Residue swaps in a modelled antibody interface with the THEM4 thioesterase of Paenibacillaceae

An arginine set among glutamates, histidines and greasy side chains was the most distinctive residue of the site examined here, on acyl-coenzyme A thioesterase THEM4 from Paenibacillaceae. Enzymes of this class cleave the thioester bond of acyl-coenzyme A. The binder was an antibody Fv, one heavy-chain and one light-chain variable domain. All structures and binding outcomes below were computed from models of the complex; none was measured.

Target sequence: MDGLESMLAKGKDTFWGFLGCEFISGDGTEVKIALDAKEHHLNSMGIVHGGVLTSLMDQTMGMVATAAKNIDNVVTTNLNVHFLAPMKEGRLIVTAIVLHEAGRSLTLEARIHDSEGILGCISTGTFRVVSR
Starting antibody sequence: VH: DVQLQESGPSLVKPSQTLSLTCSVTGDSNPNAIYSWIRKFPGNRLEYMGYVLEKGITYYNPSLKSRISITRDTSKNQYYLDLNSVTTEDTATYYCANLELTYWGQGTLVTVSA VL: DIVLTQSPATLSVTPGNSVSLSCRASQSVENFLHWYQQKSHESPRLLIKFATTLESGIPSRFSGSGSGTDFTLSINSVETEDFGMYFCQQSYRTLYTFGGGTKLEIK

The two are predicted to dock like this:
């Protein structure tokens, strides 16, 4: 079982399942997921919580990093998140890609669109293969 | 409203570097992302790539050895450099936002001796 | 790369009639398929996003259908301003690709 397939098999009882994420597609270069954002994903202003958006991007980056290294012991070392537009209740599409690999490190990008195609946020991040 | 305008030389000699500028006005979002796309004679469109931050880019793999996309945030300008051009790089070059909803007018670049 | 094949290459129509343009993907792109119009000496203009969603400001005579690998752009009662090139584009992968285009021209 490859690293991404193993990660998805475990995911329903983890933060993945708690958020309500849906896998769309992925390989070692690119992963796409969705979330149907519900009332409990919203902040007190009635838009999707920035922590939820950040969590979705971190999750998706972790998935593509896992697929790229074919190993499940990669961890986030840095995230830089830019919130571009408020995102409303409804379907969110999250994409993460590998921009660069060097040794044990990966540089990644993730972004979230709504179903209307509005880009709500984008992030860069670094992940690292760690020793067990 | 967001407006994009490409500028640069219309004629480049083979083996030289094609260099273009995209000037963006009317967009107050400093985190907006802009792409380069080209249209060859015969109407084939090719996505070229984008820049997120200094040193953080996405490039079409077919161009990766020859392409450089950079930005100057203080001028809100985005730059395309395509090295070692041949006549096969003759195309109309566009800049557009990442969602491809806003496009510049395009600039024709001819590569000829 | 995901290849998008558009057909027909040229479609001649008398204004007032309806037409359908085809885009076929080499693998599933789900609903991540978009349609553009480009007239002579103009930039591409987004018409339909995510296979079926009409872009704001586009006339309702335009519509899109399909998912997966087979997509259709329909124009009900073609008007003279509709003549030009039509392209499909996929955003299923970060490497966007475009169809070869369909030229819509007056019969």
């Amino acid at each position: 079982m490859d690293g991404l397939e193993s990660m998805l098999a475990k995911g329903k009882d983890t933060f993945w399942g708690f958020l309500g994420c849906e896998f769309i597609s992925g390989d070692g270069t690119e992963v796409k997921i969705a979330l149907d954002a519900k009332e409990h994903h919203l902040n007190s202003m009635g838009i999707v919580h920035g922590g939820v958006l950040t969590s979705l991007m971190d999750q998706t980056m972790g998935m593509v990093a896992t697929a790229a290294k074919n190993i499940d012991n990669v961890v986030t070392t840095n995230l830089n998140v830019h919130f571009l537009a408020p995102m409303k209740e409804g379907r969110l599409i999250v994409t993460a890609i590998v921009l660069h690999e060097a040794g044990r490190s990966l540089t990644l990008e993730a972004r979230i669109h709504d179903s209307e195609g509005i880009l709500g946020c984008i992030s860069t991040g670094t992940f690292r293969v760690v020793s067990r | 409203d967001v407006q994009l305008q490409e500028s640069g030389p219309s004629l480049v000699k083979p083996s030289q570097t094609l260099s273009l500028t995209c000037s963006v006005t009317g967009d107050s979002n400093p985190n907006a992302i802009y792409s380069w796309i080209r249209k060859f004679p015969g109407n084939r469109l090719e996505y070229m790539g984008y820049v997120l931050e200094k040193g953080i880019t996405y490039y079409n793999p077919s161009l990766k050895s020859r392409i450089s996309i950079t930005r100057d945030t203080s001028k809100n300008q985005y730059y395309l450099d395509l090295n070692s051009v041949t006549t096969e790089d003759t195309a109309t070059y566009y800049c557009a936002n990442l969602e491809l909803t806003y496009w510049g007018q395009g600039t024709l670049v001819t590569v000829s001796a | 790369d995901i290849v998008l094949t558009q057909s027909p290459a040229t479609l001649s129509v008398t204004p007032g009639n309806s037409v359908s343009l085809s885009c076929r993907a080499s693998q599933s792109v789900e609903n991540f398929l978009h349609w553009y119009q480009q007239k002579s000496h103009e930039s591409p203009r987004l018409l339909i996003k995510f296979a079926t969603t009409l872009e704001s400001g586009i006339p309702s005579r335009f519509s899109g259908s399909g998912s997966g690998t087979d997509f259709t752009l329909s124009i009900n009662s073609v008007e003279t301003e509709d003549f030009g090139m039509y392209f499909c584009q996929q955003s299923y992968r970060t490497l966007y690709t475009f169809g070869g285009g369909t030229k819509l021209e007056i019969k």

Residues were numbered sequentially along each chain. The arginine was target Arg111, and heavy-chain Leu98 packed against it in the starting model. Nearby, heavy-chain Tyr50 bonded to target Glu109 and heavy-chain Asn31 to target His82. The light chain faced a more charged region, where Lys49 paired with target Glu116 and Arg93 with target Asp27. Each trial applied its swaps to the parent sequence, the best design so far, and a variant replaced the parent only if it was predicted to bind better.

Trial 1 combined heavy-chain N31Y + L52Q, in CDR-H1 and CDR-H2. According to the prediction, the variant bound the target far worse than the parent sequence, which was kept. In the parent, Asn31 hydrogen-bonded to target His82 and packed on His82 and Leu84, while Leu52 packed on target Glu109 and Ile122. The model gave neither new side chain a reliable position, so the contacts do not show which swap did the harm.

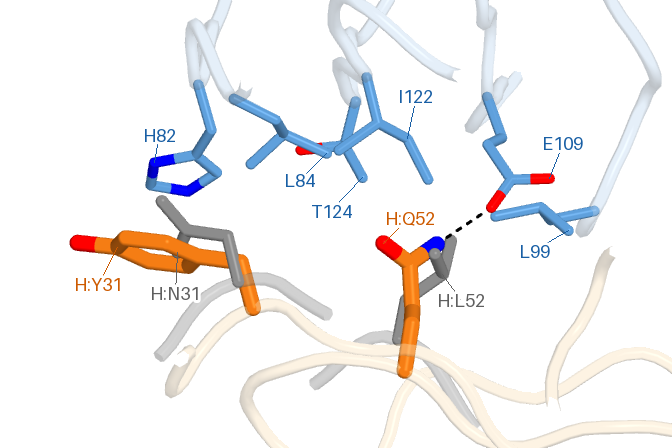
Close-up of heavy-chain N31Y + L52Q with target residues His82, Leu84, Leu99, Glu109, Ile122 and Thr124; the old side chains are gray, the new ones orange and the target's residues blue. In every panel, a dashed line is a polar contact in that particular model; a bond that most other predictions lack is treated as absent in the text.

Trial 2 combined heavy-chain N31Y + E53Q, in CDR-H1 and CDR-H2. The pair was predicted to leave the antibody a weaker binder, and the parent sequence stayed in place. Tyr31 kept the hydrogen bond to target His82 and the packing on His82 and Leu84. Residue 53 made only slight contact before and after, first with target Thr124 and then with His82. Elsewhere, heavy-chain Leu52 lost its packing on target Ile122, and heavy-chain Glu99 lost its hydrogen bond to the backbone of target Leu119. Those indirect losses may account for the result.

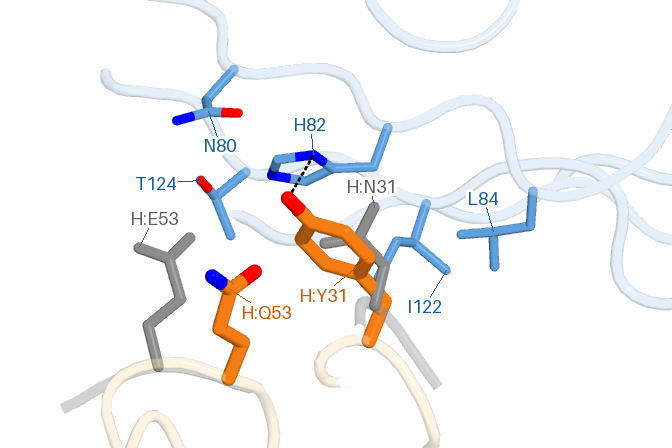
Close-up of heavy-chain N31Y + E53Q with target residues Asn80, His82, Leu84, Ile122 and Thr124.

Trial 3 combined heavy-chain Y50S + L98M, in CDR-H2 and CDR-H3. Relative to the parent sequence, the swaps were predicted to disfavor complex formation strongly, and they were not carried forward. Tyr50 had hydrogen-bonded to and packed on target Glu109, and Leu98 had packed on target Arg111. Neither replacement could be placed with confidence. Serine is much smaller than tyrosine, so lost packing at position 50 is a plausible cause, though the trial did not separate the two swaps.

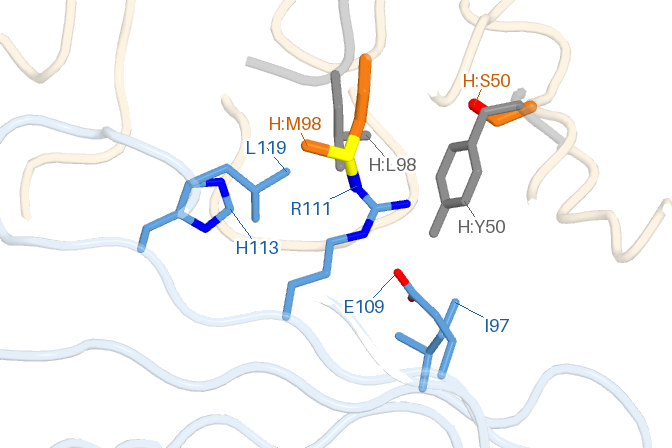
Close-up of heavy-chain Y50S + L98M with target residues Ile97, Glu109, Arg111, His113 and Leu119.

Trial 4 combined heavy-chain T57N, in CDR-H2, with light-chain T94S, in CDR-L3. In this variant, recognition of the target was predicted to be poorer than in the parent sequence, which was retained. Residue 57 grazed target Leu99 in both models. Ser94 kept the bond from its backbone to target Glu30 but lost the side-chain hydrogen bond to Glu30 and the packing on target Ile97. Heavy-chain Glu99 also lost its bond to the Leu119 backbone, and light-chain Lys49 lost its packing on target Glu116 and its bond to that residue's backbone. Serine lacks threonine's methyl group, which may explain the lost packing on Ile97.

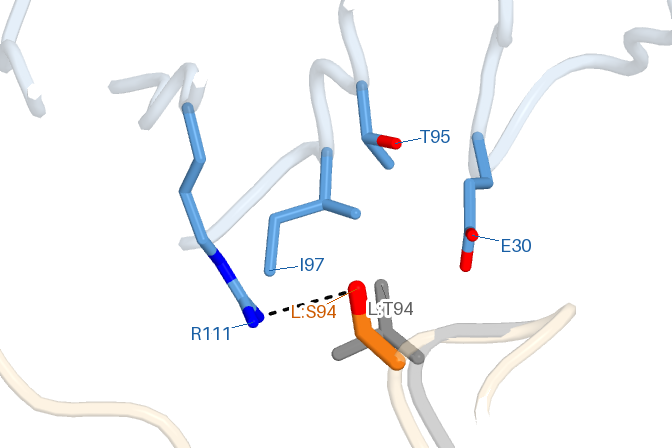
Close-up of light-chain T94S with target residues Glu30, Thr95, Ile97 and Arg111.

Trial 5 combined heavy-chain N29L, in CDR-H1, with light-chain T94D, in CDR-L3. According to the prediction, this variant bound the target far worse than the parent sequence, which again stood. Asn29 had only brushed target Leu84, whereas Thr94 had bonded to target Glu30 through both backbone and side chain and packed on Ile97. The new side chains had no dependable placement. An aspartate facing Glu30 would set two negative charges against each other, a likely but unisolated cause.

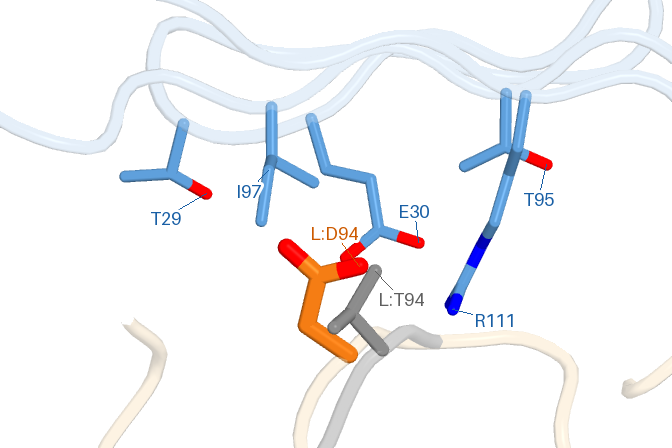
Close-up of light-chain T94D, laid onto the earlier design's pose, with target residues Thr29, Glu30, Thr95, Ile97 and Arg111.

Trial 6 combined heavy-chain N31D, in CDR-H1, with light-chain K49P, in the framework. The swaps were predicted to leave the antibody a far weaker binder, and the parent sequence was unchanged. Lys49 had formed a salt bridge with target Glu116, packed on it and hydrogen-bonded to its backbone; Asn31 had bonded to target His82 and packed on His82 and Leu84. The model settled on no trustworthy position for either new residue. Proline has no charge to pair with Glu116, so the loss of that salt bridge probably contributed.

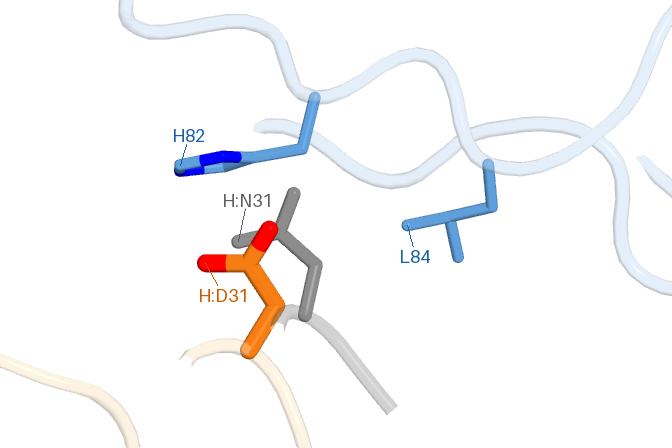
Close-up of heavy-chain N31D with target residues His82 and Leu84.

Trial 7 combined light-chain F32N + R93Q, in CDR-L1 and CDR-L3. Relative to the parent sequence, the pair was predicted to disfavor complex formation by a wide margin, and it was dropped. Phe32 had packed on target Lys32 and Ile93, and Arg93 had formed a salt bridge with target Asp27 while packing on Glu30. Both replacements were left without a credible pose. Glutamine carries no charge to answer Asp27, and asparagine offers less greasy surface than phenylalanine; either loss could have mattered.

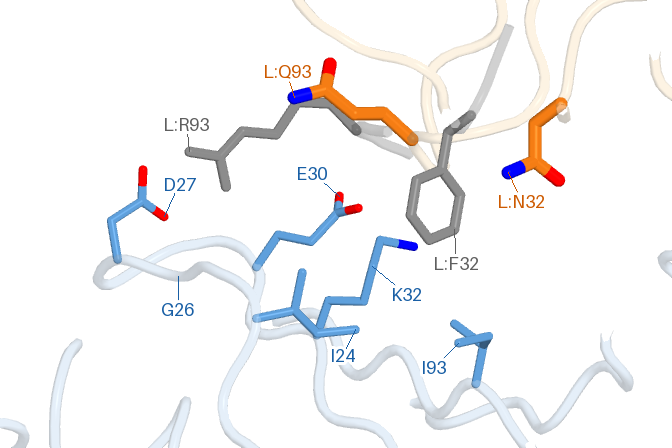
Close-up of light-chain F32N + R93Q with target residues Ile24, Gly26, Asp27, Glu30, Lys32 and Ile93.

Trial 8 combined light-chain E30D + Y92N, in CDR-L1 and CDR-L3. In this variant, recognition of the target was predicted to be improved over the parent sequence, and both swaps were carried forward. Residue 30 touched target Ile24 only lightly before and after. Tyr92 had packed on target Ser25; Asn92 instead made slight contacts with Ser25, Glu30 and Lys32. Heavy-chain Glu53 also gained packing on target His82. A smaller side chain than tyrosine may suit the patch around Ser25, although E30D was not tested apart.

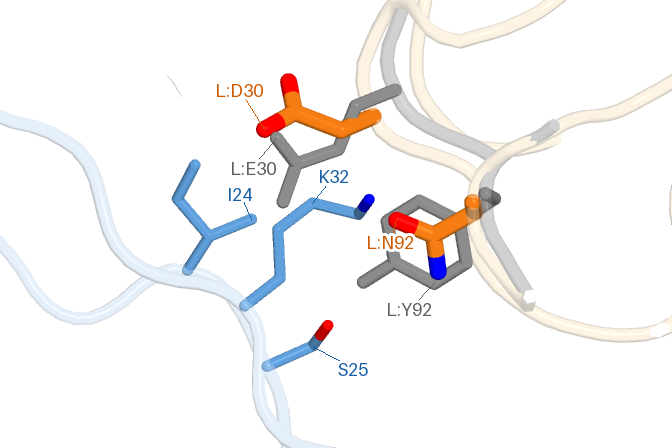
Close-up of light-chain E30D + Y92N with target residues Ile24, Ser25 and Lys32.

Trial 9 combined heavy-chain N31Y, in CDR-H1, with light-chain N92I, in CDR-L3. According to the prediction, the variant bound the target better than the parent sequence, so it became the new parent. Tyr31 packed on target His82, Leu84 and Ile122, adding the last of these while giving up the hydrogen bond to His82. Ile92 packed on target Ser25 and Lys32, where Asn92 had made only slight contacts. Heavy-chain Glu53 lost its packing on His82. The broader packing at the two swapped positions is the likeliest source of the gain, which cannot be divided between them.

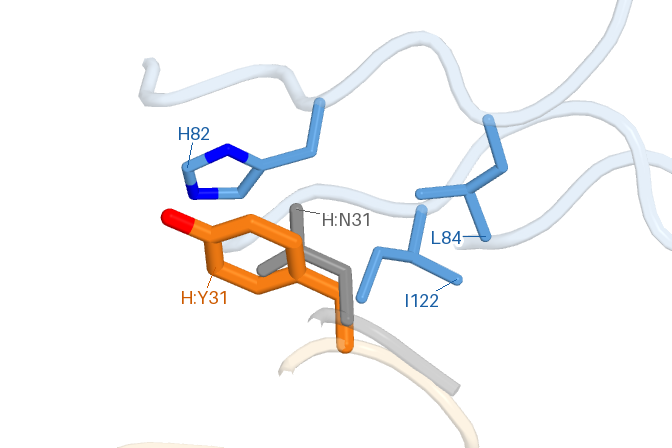
Close-up of heavy-chain N31Y with target residues His82, Leu84 and Ile122.

Trial 10 combined heavy-chain E53Q + K54E, neighbours in CDR-H2. The swaps were predicted to leave the antibody an equally good binder, and the parent sequence was kept. Glu53 had hydrogen-bonded to target His82, and Gln53 held no lasting contact. Residue 54 had none in either model. The bond from Glu53 therefore seems to have contributed little, unless K54E compensated for its loss.

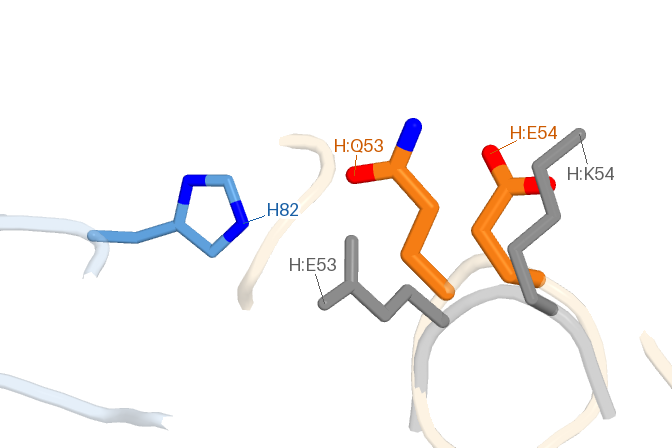
Close-up of heavy-chain E53Q + K54E with target residue His82.

Trial 11 combined heavy-chain L52K, in CDR-H2, with light-chain I92Y, in CDR-L3. Relative to the parent sequence, these swaps were predicted to disfavor complex formation severely, and they were not kept. Leu52 had packed on target Glu109, and Ile92 on target Ser25 and Lys32. Neither new side chain was placed reliably. A lysine might have been expected to tolerate Glu109, so the contacts leave the size of the loss unexplained.

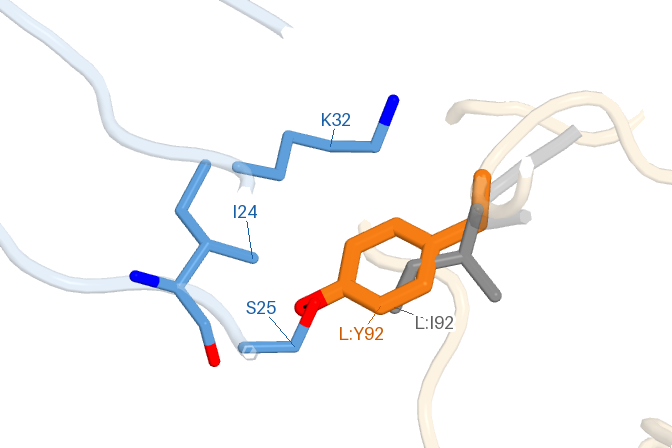
Close-up of light-chain I92Y with target residues Ile24, Ser25 and Lys32.

Trial 12 combined heavy-chain K54E, in CDR-H2, with light-chain I92N, in CDR-L3. In this variant, recognition of the target was predicted to be poorer than in the parent sequence, which remained. Glu54 made slight contacts with target Asn80 and His82. Asn92 made equally slight ones with Ile24, Ser25, Glu30 and Lys32, in place of the firmer packing of Ile92 on Ser25 and Lys32. Light-chain Phe50 gained packing on target Glu116, while heavy-chain Leu98 lost its packing on Arg111. The loss of greasy surface at position 92 is a reasonable, unproven explanation.

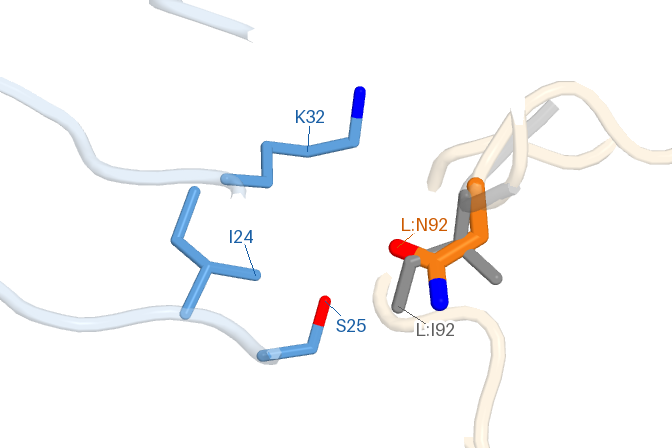
Close-up of light-chain I92N with target residues Ile24, Ser25 and Lys32.

Trial 13 combined heavy-chain Y31I + L98I, in CDR-H1 and CDR-H3. According to the prediction, the variant bound the target worse than the parent sequence, which was retained. Ile31 still packed on target His82, Leu84 and Ile122, and Ile98 still packed on Arg111. Heavy-chain Glu99 exchanged a hydrogen bond to target His113 for one to the Leu119 backbone, and light-chain Lys49 gained packing on Glu116. With so much preserved, the contacts do not clearly explain the decline.

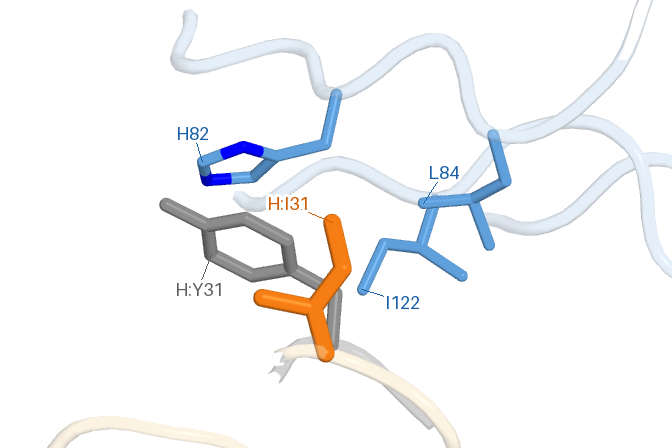
Close-up of heavy-chain Y31I with target residues His82, Leu84 and Ile122.

Trial 14 combined heavy-chain L52Q + K54E, both in CDR-H2. The pair was predicted to leave the antibody a stronger binder, and it was carried forward as the new parent. Leu52 had packed on target Glu109; Gln52 only skimmed Glu109 and Ile122, and residue 54 again had no lasting contact. Around them, heavy-chain Tyr31 gained a hydrogen bond to target His82, Tyr50 gained packing on Arg111 and Ile56 gained packing on Glu109, while light-chain Thr94 lost a hydrogen bond to Arg111. The benefit may therefore have come through neighbouring residues more than through the swapped ones.

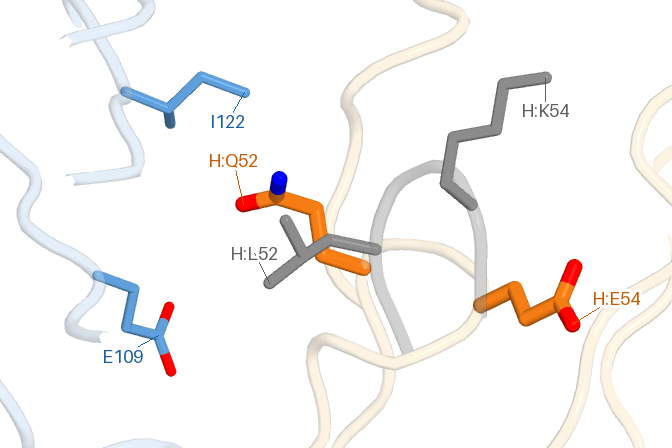
Close-up of heavy-chain L52Q + K54E with target residues Glu109 and Ile122.

Trial 15 combined heavy-chain I56H, in CDR-H2, with light-chain R93N, in CDR-L3. Relative to the parent sequence, the swaps were predicted to disfavor complex formation heavily, and they were rejected. Ile56 had packed on target Glu109 and Thr124, whereas His56 packed on Leu99. Asn93 lost the salt bridge with target Asp27 and merely touched Glu30. Heavy-chain Tyr31 lost its packing on Ile122, while light-chain Ile92 gained packing on Lys32 and Thr94 a hydrogen bond to Arg111. The missing positive charge opposite Asp27 probably outweighed those gains.

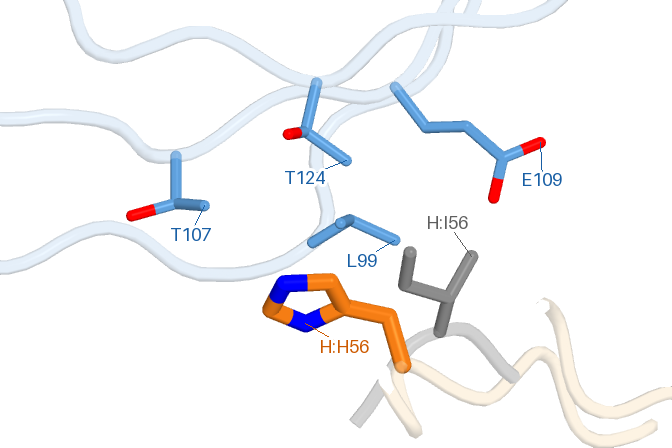
Close-up of heavy-chain I56H with target residues Leu99, Thr107, Glu109 and Thr124.

Trial 16 combined heavy-chain L98P, in CDR-H3, with light-chain S91K, in CDR-L3. In this variant, recognition of the target was predicted to be far poorer than in the parent sequence, which stood. Leu98 had packed on target Arg111, and Ser91 had lightly touched target Lys32. No firm position emerged for either replacement. A lysine near Lys32 would bring like charges together, one possible reason for the loss, but the effect of L98P could not be told apart from it.

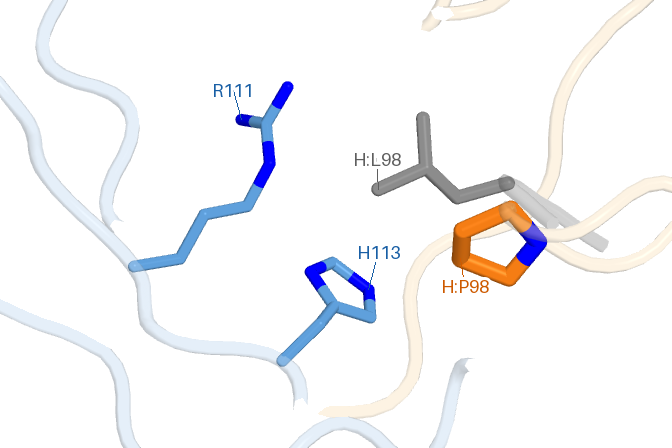
Close-up of heavy-chain L98P, laid onto the earlier design's pose, with target residues Arg111 and His113.

The best design overall was the variant from trial 14, predicted to bind far better than the starting antibody. It differed from the start by heavy-chain N31Y + L52Q + K54E and light-chain E30D + Y92I.

Final antibody sequence: VH: DVQLQESGPSLVKPSQTLSLTCSVTGDSNPYAIYSWIRKFPGNRLEYMGYVQEEGITYYNPSLKSRISITRDTSKNQYYLDLNSVTTEDTATYYCANLELTYWGQGTLVTVSA VL: DIVLTQSPATLSVTPGNSVSLSCRASQSVDNFLHWYQQKSHESPRLLIKFATTLESGIPSRFSGSGSGTDFTLSINSVETEDFGMYFCQQSIRTLYTFGGGTKLEIK

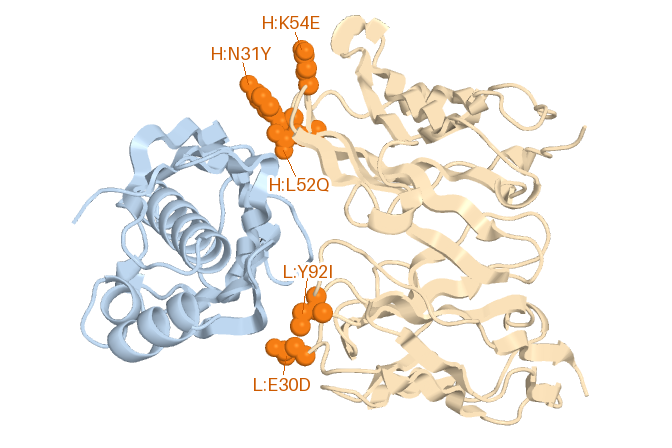
The whole final complex, with the target in pale blue, the antibody in pale orange and the side chains that differ from the start as orange spheres.

Because every trial paired two swaps, the lessons that follow are what the predictions favor, not isolated effects. On the heavy chain, they favor a large aromatic residue at position 31, where Tyr31 packed on target His82, Leu84 and Ile122 and bonded to His82; its benefit appeared only alongside N92I, and two earlier pairings with it lost. They favor keeping Tyr50, which met Glu109 and Arg111, and a greasy Leu98 against Arg111, since methionine, isoleucine and proline each appeared in losing pairs there. Ile56 also looks worth keeping. Position 52 accepted glutamine in the final design but not in the first trial, and position 54 tolerated either charge.

On the light chain, the predictions favor positive charge where the target is acidic: Lys49 for Glu116 and Arg93 for Asp27, with both uncharged replacements at 93 falling in heavily losing pairs. Thr94 suits Glu30 and Ile97, Phe32 suits the greasy surface of Ile24 and Ile93, and a mid-sized greasy residue such as Ile92 suits the patch by Ile24 and Ser25 better than tyrosine or asparagine appeared to. The things to avoid are negative charge facing Glu30, added positive charge beside Lys32, and the loss of the light chain's salt bridges. One weakness persisted in the final model: light-chain Asp30 lay close to target Glu22, a pairing of like charges.